The target, LptA from Roseobacteraceae: MIRILVLMLGLATPALAQSTGIGFGGGDFDSDAPVEVAADTLDIDQSTGRAVLTGNVVIAQGELRLSAQRVEVDYSSASGERRIERLRADGDVLIVAGADAAEGQQAVYELGTSQIVLTGDVLVTQGESTLAGERLAVNLESGAGTVSGRVRTTLQP

The starting design, an 83-residue minibinder: SRRTIKLTVEVDGLSQKEIKEELKKKLKKRKDIRPGVIIDFELIGNNDNFDALVLAIFALDYVFKNFGPGILTLRHRRRKKKN

Predicted starting complex, target first:
Amino acid sequence: MIRILVLMLGLATPALAQSTGIGFGGGDFDSDAPVEVAADTLDIDQSTGRAVLTGNVVIAQGELRLSAQRVEVDYSSASGERRIERLRADGDVLIVAGADAAEGQQAVYELGTSQIVLTGDVLVTQGESTLAGERLAVNLESGAGTVSGRVRTTLQP
Amino acid sequence: SRRTIKLTVEVDGLSQKEIKEELKKKLKKRKDIRPGVIIDFELIGNNDNFDALVLAIFALDYVFKNFGPGILTLRHRRRKKKN
Repeated sequence: MIRILVLMLGLATPALAQSTGIGFGGGDFDSDAPVEVAADTLDIDQSTGRAVLTGNVVIAQGELRLSAQRVEVDYSSASGERRIERLRADGDVLIVAGADAAEGQQAVYELGTSQIVLTGDVLVTQGESTLAGERLAVNLESGAGTVSGRVRTTLQP
Repeated sequence: SRRTIKLTVEVDGLSQKEIKEELKKKLKKRKDIRPGVIIDFELIGNNDNFDALVLAIFALDYVFKNFGPGILTLRHRRRKKKN
């Protein structure tokens, strides 16, 4: 059993408004990199234009990999051609960007802005460090991220 | 243990709809696709009017409906002018 830190302190972290800026991924996301898509089940609702991937879902491009139990794909139909507007992931969400990883319960990836927001018992792993919080917001192009909500940091010796 | 099937599509001058039809055509000609096969599409050409993820999901939908679950990789190689 690894002792992480003294817990008896009542050294309250700053309240639920705490946030911490981090880098996440390399900041040079390659939109020309190969795209991998896999799932156990795929359903497309022709009336709404939604696609739902279920079971061992993996979506990967370049250094970015997203896995989840379920991913819903939202399309824009503006200008008469479909574009993926958003991915919504649920269930054991894992996001890997290069050497960085983040786990949570739900994620939303807004493709137009390259923003990923991961929520629900978030744990970020970067090399020897971990950050725990309620929310991680990341811009994949800049590599800038923010962990917020009861943030706790652990360093390994 | 997994087999990879490589397919190539020339995309210069094609719309995203036309690329979808070419991907479908390439898949339809293959008789060696089975569940568990990795399908690797290479798109070659200068084409700025496509969305790789949309195309990958479209191709995956076709694979699911005709061959069962699989893994699809889609890559785009741009053609460069000679100096």

The site lay along an exposed strand of LptA and the hydrophobic surface beside it. The binder's third strand paired with the backbone of target V35 and V37, while its second helix covered side chains including target L42, I44, V73, I84 and L87. All structures and outcomes here were computed, not measured. Each mutant was built on the running best, initially the starting design, and every change names a binder residue.

The first mutant was A56I+L72V. Helix residue A56 had rested against target V35, and strand residue L72 had shared a backbone hydrogen bond with target V37. The pair was expected to lower affinity. No reliable binding pose emerged, perhaps because isoleucine crowded a space suited to alanine, though the valine could also have been responsible.

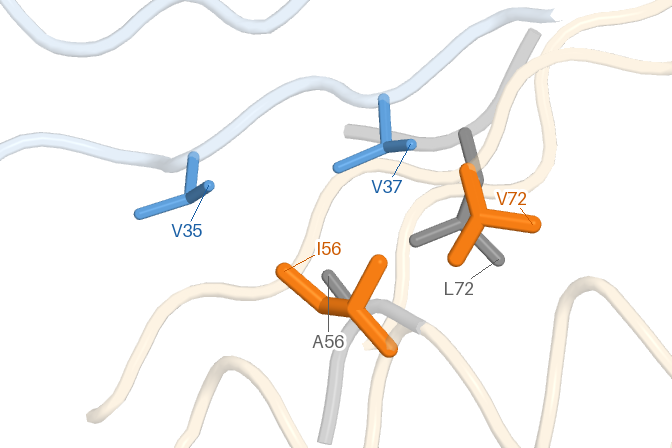
A56I and L72V near target V35 and V37, with old side chains in gray, new ones in orange and target residues in blue. Each close-up shows one of several predicted models, with close polar atoms joined by dashes; some don't hold up in repeat predictions, and the text doesn't count them.

D61V+R75Y replaced an aspartate lying against target L42 and I44 and an arginine lying against target P34. With these changes, predicted affinity decreased sharply. The binder could not be placed with confidence. Valine might seem a natural partner for two hydrophobic residues, but either lost charge may have mattered more.

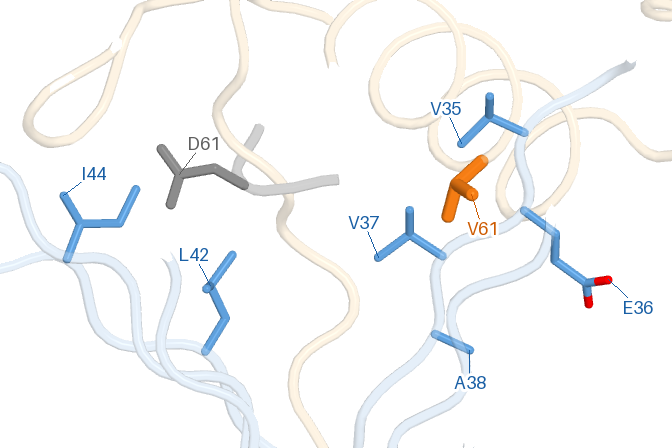
D61V, overlaid on the earlier design's pose, with target V37, L42 and I44.

In L53M+R78N, the original leucine had nestled against target I84 and L87, and the arginine had formed a salt bridge with target D32. Checked in silico, this looked like a major downgrade. The complex was uncertain, but asparagine cannot form that salt bridge, and flexible methionine may have fitted less snugly than leucine.

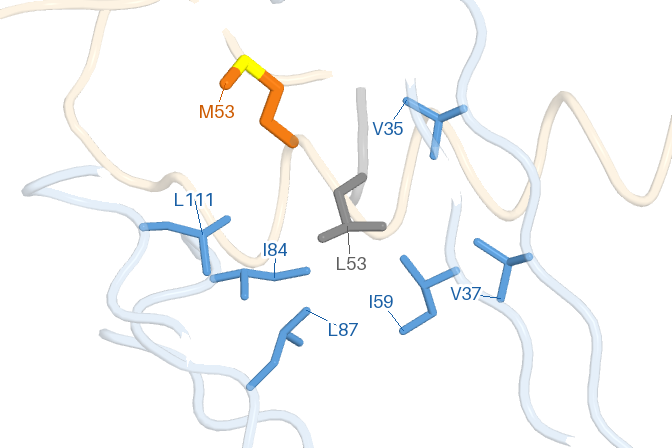
L53M, overlaid on the earlier design's pose, among target I59, I84 and L87.

I57F+R75Q altered the helix residue touching target V37 and V73, along with the arginine beside target P34. Should the binder carry both, the prediction went, its affinity would fall steeply. There was no dependable pose to inspect; one possibility is that the aromatic ring was the wrong shape for isoleucine's niche.

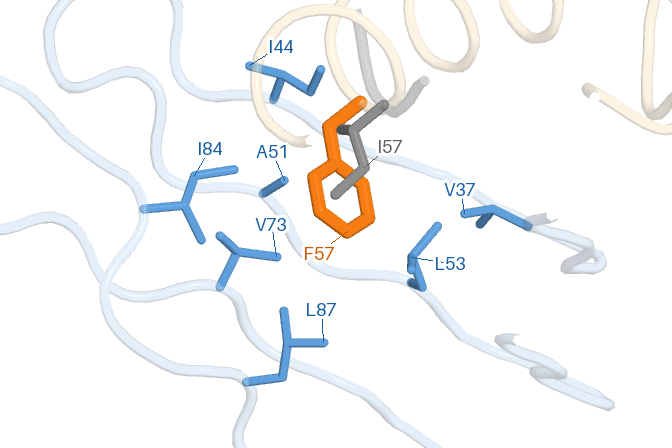
I57F with surrounding target residues, including V37, I44 and V73.

V37D+G70A changed two loops. The binder's own V37 had made no lasting contact with LptA, and G70 had only grazed target V37 and A38. This mutant was expected to far surpass the running best in binding, and it took over that role.

The new residues engaged the target no more than the old ones had. Elsewhere, however, binder Q16 gained a hydrogen bond to the backbone of target R82, binder V54 met target Y75, and binder L60 met target L42. Alanine may have stiffened its loop, or aspartate may have suited a position near solvent, letting the fold settle against LptA. Neither change was tried alone.

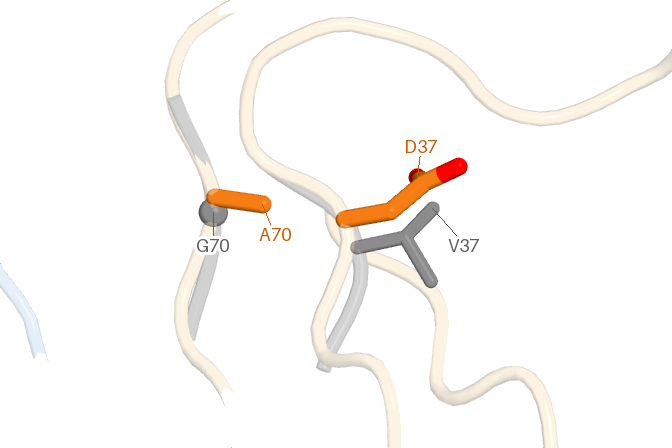
G70A and V37D in the binder, with no target residue close enough to be drawn.

Next came D51E+R78Q. Loop residue D51 had leaned on target R83 and hydrogen-bonded to the backbone of target I84, while R78 had paired with target D32. The changes were expected to lower affinity greatly. No clear binding arrangement was found. Glutamate keeps the charge but may have been too long for the hydrogen bond, and glutamine gave up the charge needed for the salt bridge.

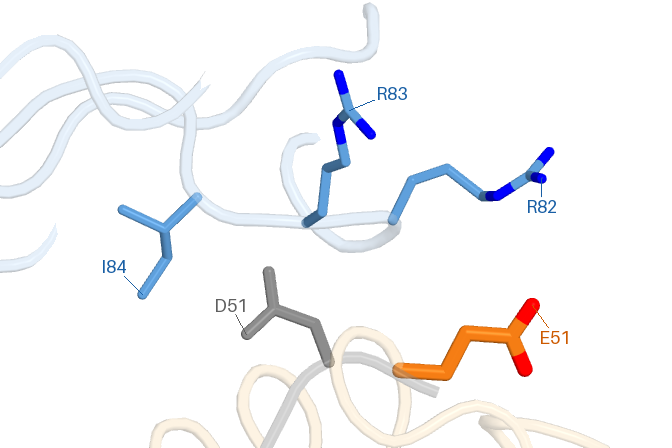
D51E, overlaid on the earlier design's pose, beside target R82, R83 and I84.

Both changes in L72D+R75A fell on the pairing strand, where L72 had bonded to the backbone of target V37 and R75 had covered target P34. Here the computed affinity dropped a long way, and the pose was unresolved. Aspartate is a poor strand former and may have disturbed the pairing, while alanine offers little surface to a proline ring.

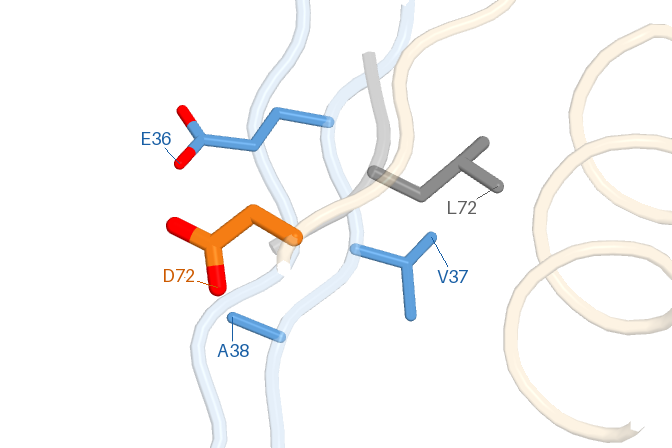
L72D alongside target E36, V37 and A38.

L53F+L74R replaced two leucines. In the running best, L53 had touched target I59, I84 and L87, and L74 had made a backbone hydrogen bond with target V35. In silico, it looked like a substantial downgrade.

R74 kept the bond and also lay against target V35. F53 retained target I59 and I84 and reached V35 and Q61, but lost L87. Meanwhile, binder I57 came away from target V37 and V73. The larger ring may have propped the helix out of position, so that new contacts came at the cost of central ones.

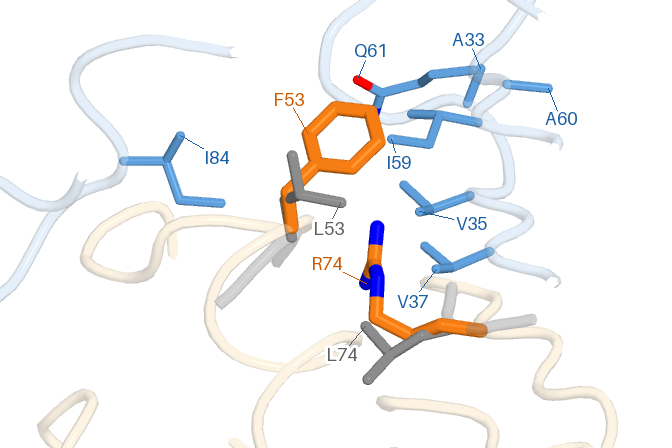
L53F and L74R with target residues including V35, I59, Q61 and I84.

In F64K+T73Y, the phenylalanine had spread across target A39, D40, T41 and L42, and the threonine had sat against target E36. A binder carrying this pair was predicted to lose much of its affinity. Its placement was uncertain. Lysine might have complemented target D40, but it probably made a poor substitute for a broad aromatic face, and tyrosine's bulk could have contributed too.

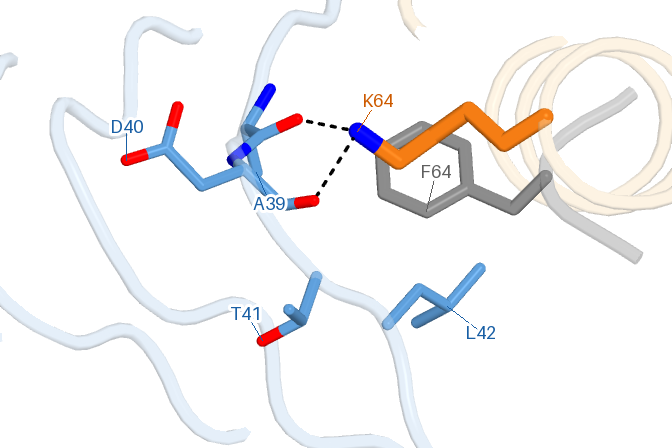
F64K beside target A39, D40, T41 and L42.

D61T+L74F revisited the aspartate next to target L42 and I44 and the leucine paired with target V35. The mutant was expected to fall well short of the running best in binding. F74 preserved the backbone bond, while T61 kept target L42 but lost I44. Evidently that bond alone was not enough, and either the missing charge or the bulkier strand residue may have hurt.

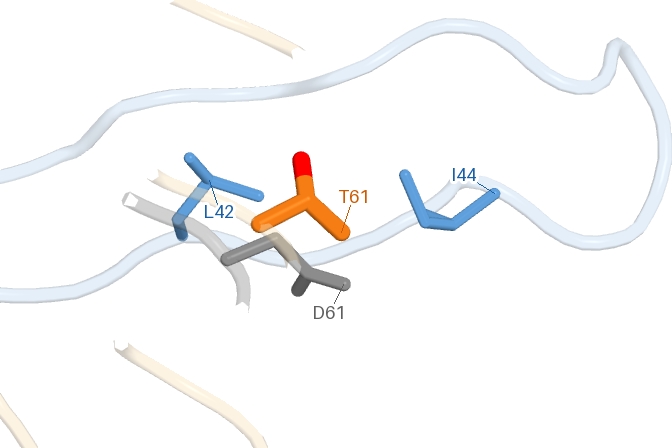
D61T next to target L42 and I44.

Q16L+D61N changed the same aspartate, together with the first-helix glutamine that had bonded to the backbone of target R82. It was expected to lower affinity markedly. L16, whose side chain cannot hydrogen-bond, only brushed target E81, while N61 still met target L42 and I44. Binder D51 lost its bond to target I84, and binder L53 and T73 parted from target I59 and E36, respectively. Valine, threonine and asparagine all removed the charge at position 61, suggesting that it mattered, although each came with a second change.

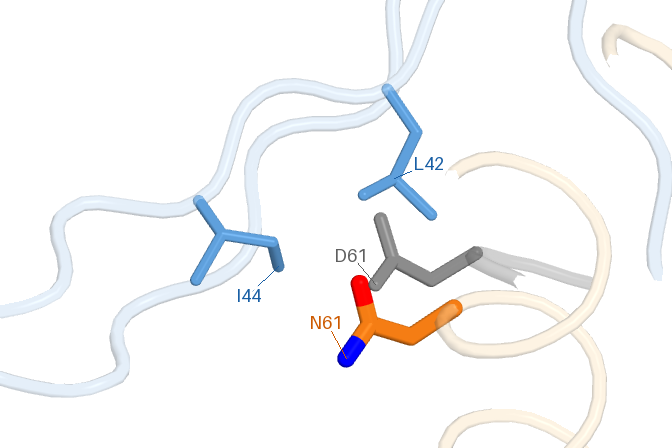
D61N next to target L42 and I44.

I5V+A52P involved a first-strand isoleucine with no persistent target contact and an alanine that had skimmed target V35 from the start of the second helix. With these changes, predicted affinity increased, and the mutant became the running best. V5 stayed off the interface and P52 still only skimmed target V35, so contacts did not explain the gain. Proline often suits a helix's first turn and may have steadied this one.

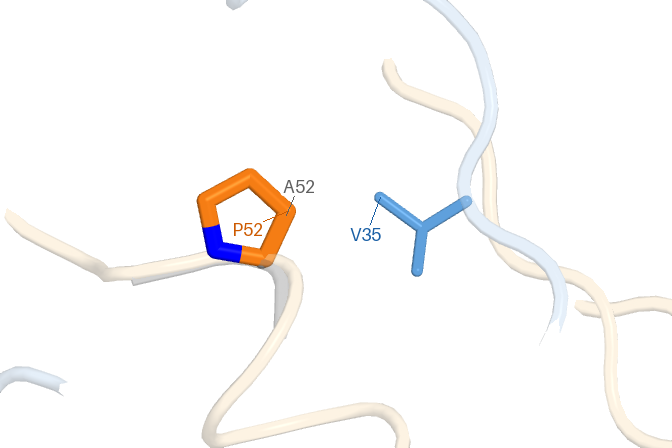
A52P near target V35.

In I57M+A70L, the isoleucine had pressed against target V37 and V73, and the alanine had lightly touched target V37 and A38. The computation pointed to a large downgrade, with no trustworthy pose. Like phenylalanine earlier, methionine lacks isoleucine's compact, beta-branched shape. Position 70 may also have had room for alanine but not leucine.

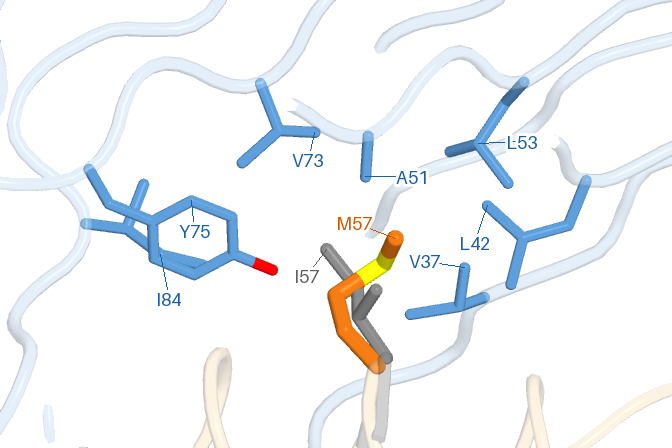
I57M among target residues including V37, L42 and V73.

L23M+F67H changed one residue in each of the first two helices, neither in steady contact with LptA. With the binder carrying both, affinity was predicted to rise, and this became the running best. M23 and H67 made no steady contact either. Any benefit was presumably indirect, perhaps through the binder's own packing.

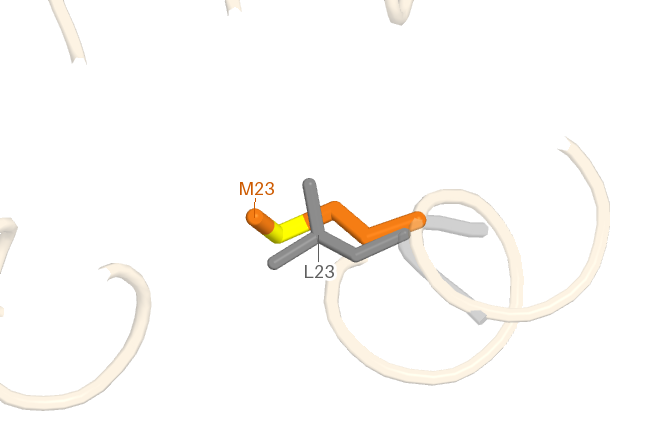
L23M in the binder, with no target residue near enough to be drawn.

Q16A+D51S shortened two side chains. By now Q16 only grazed target E81 and R82, while D51 still lay against target R83 and bonded to the backbone of target I84. The mutant was expected to bind far less well than the running best. A16 settled against target E81, but S51 held no stable contact, and binder D61 lost target I44. Together with the glutamate mutant, this suggested that position 51 needed aspartate's particular reach.

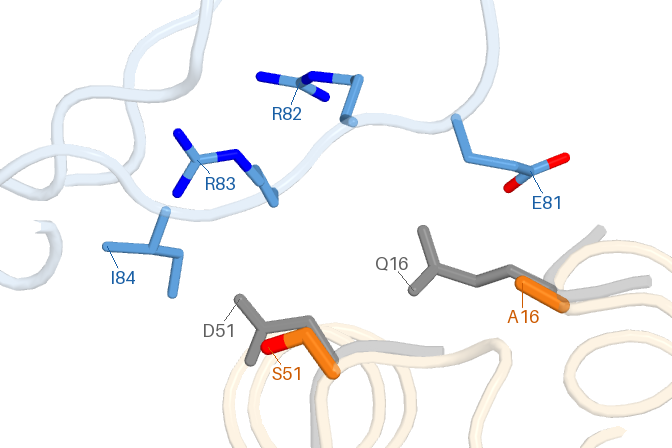
Q16A and D51S with target E81, R82, R83 and I84.

L53S+L72Q put polar residues in place of the leucine against target I59, I84 and L87 and the leucine paired with target V37. The changes were expected to lower affinity severely. No convincing pose was obtained. Serine was probably too small and polar for that hydrophobic patch, and glutamine may have weakened packing around the strand.

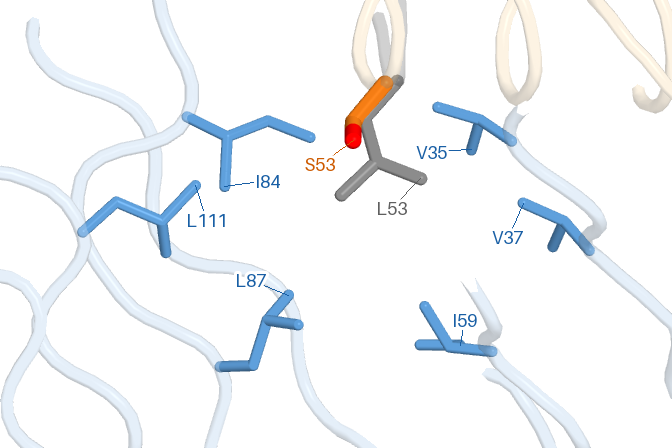
L53S among target residues including I59, I84 and L87.

The best design overall carried I5V+L23M+V37D+A52P+F67H+G70A: SRRTVKLTVEVDGLSQKEIKEEMKKKLKKRKDIRPGDIIDFELIGNNDNFDPLVLAIFALDYVFKNHGPAILTLRHRRRKKKN

Its interface was modelled with confidence, and it was predicted to bind far better than the starting design.

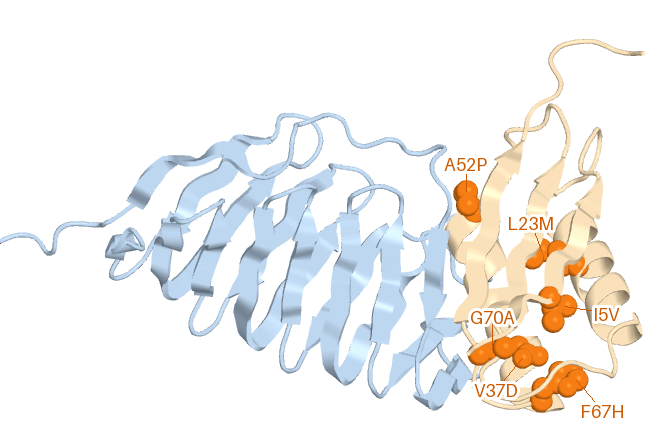
The final complex, with the target in pale blue, the binder in pale orange and side chains that differ from the start as orange spheres.

For this target, the predictions favored a strand that pairs with LptA and a helix that covers the neighboring hydrophobic surface. On the binder's strand, that meant leucines at 72 and 74, bonded through their backbones to target V37 and V35, with I71 and T73 against target E36. On the helix, it meant branched aliphatic side chains: L53 against target I59, I84 and L87, V54 against target Y75, R83 and I84, and I57 and L60 over target V37. Aromatic F64 covered target A39 through L42. The favored charged residues were binder D51 at the backbone of target I84, D61 beside target L42 and I44, R75 on target P34, and R78 opposite target D32.

Because changes came in pairs, these individual preferences remain inferences. Still, the predictions argued against enlarging or reshaping the central hydrophobic residues, making them polar, or removing the charges around them. They favored keeping that interface intact and adjusting its margins and the supporting fold, as in the mutants that brought alanine to loop position 70 and proline to the start of the binding helix.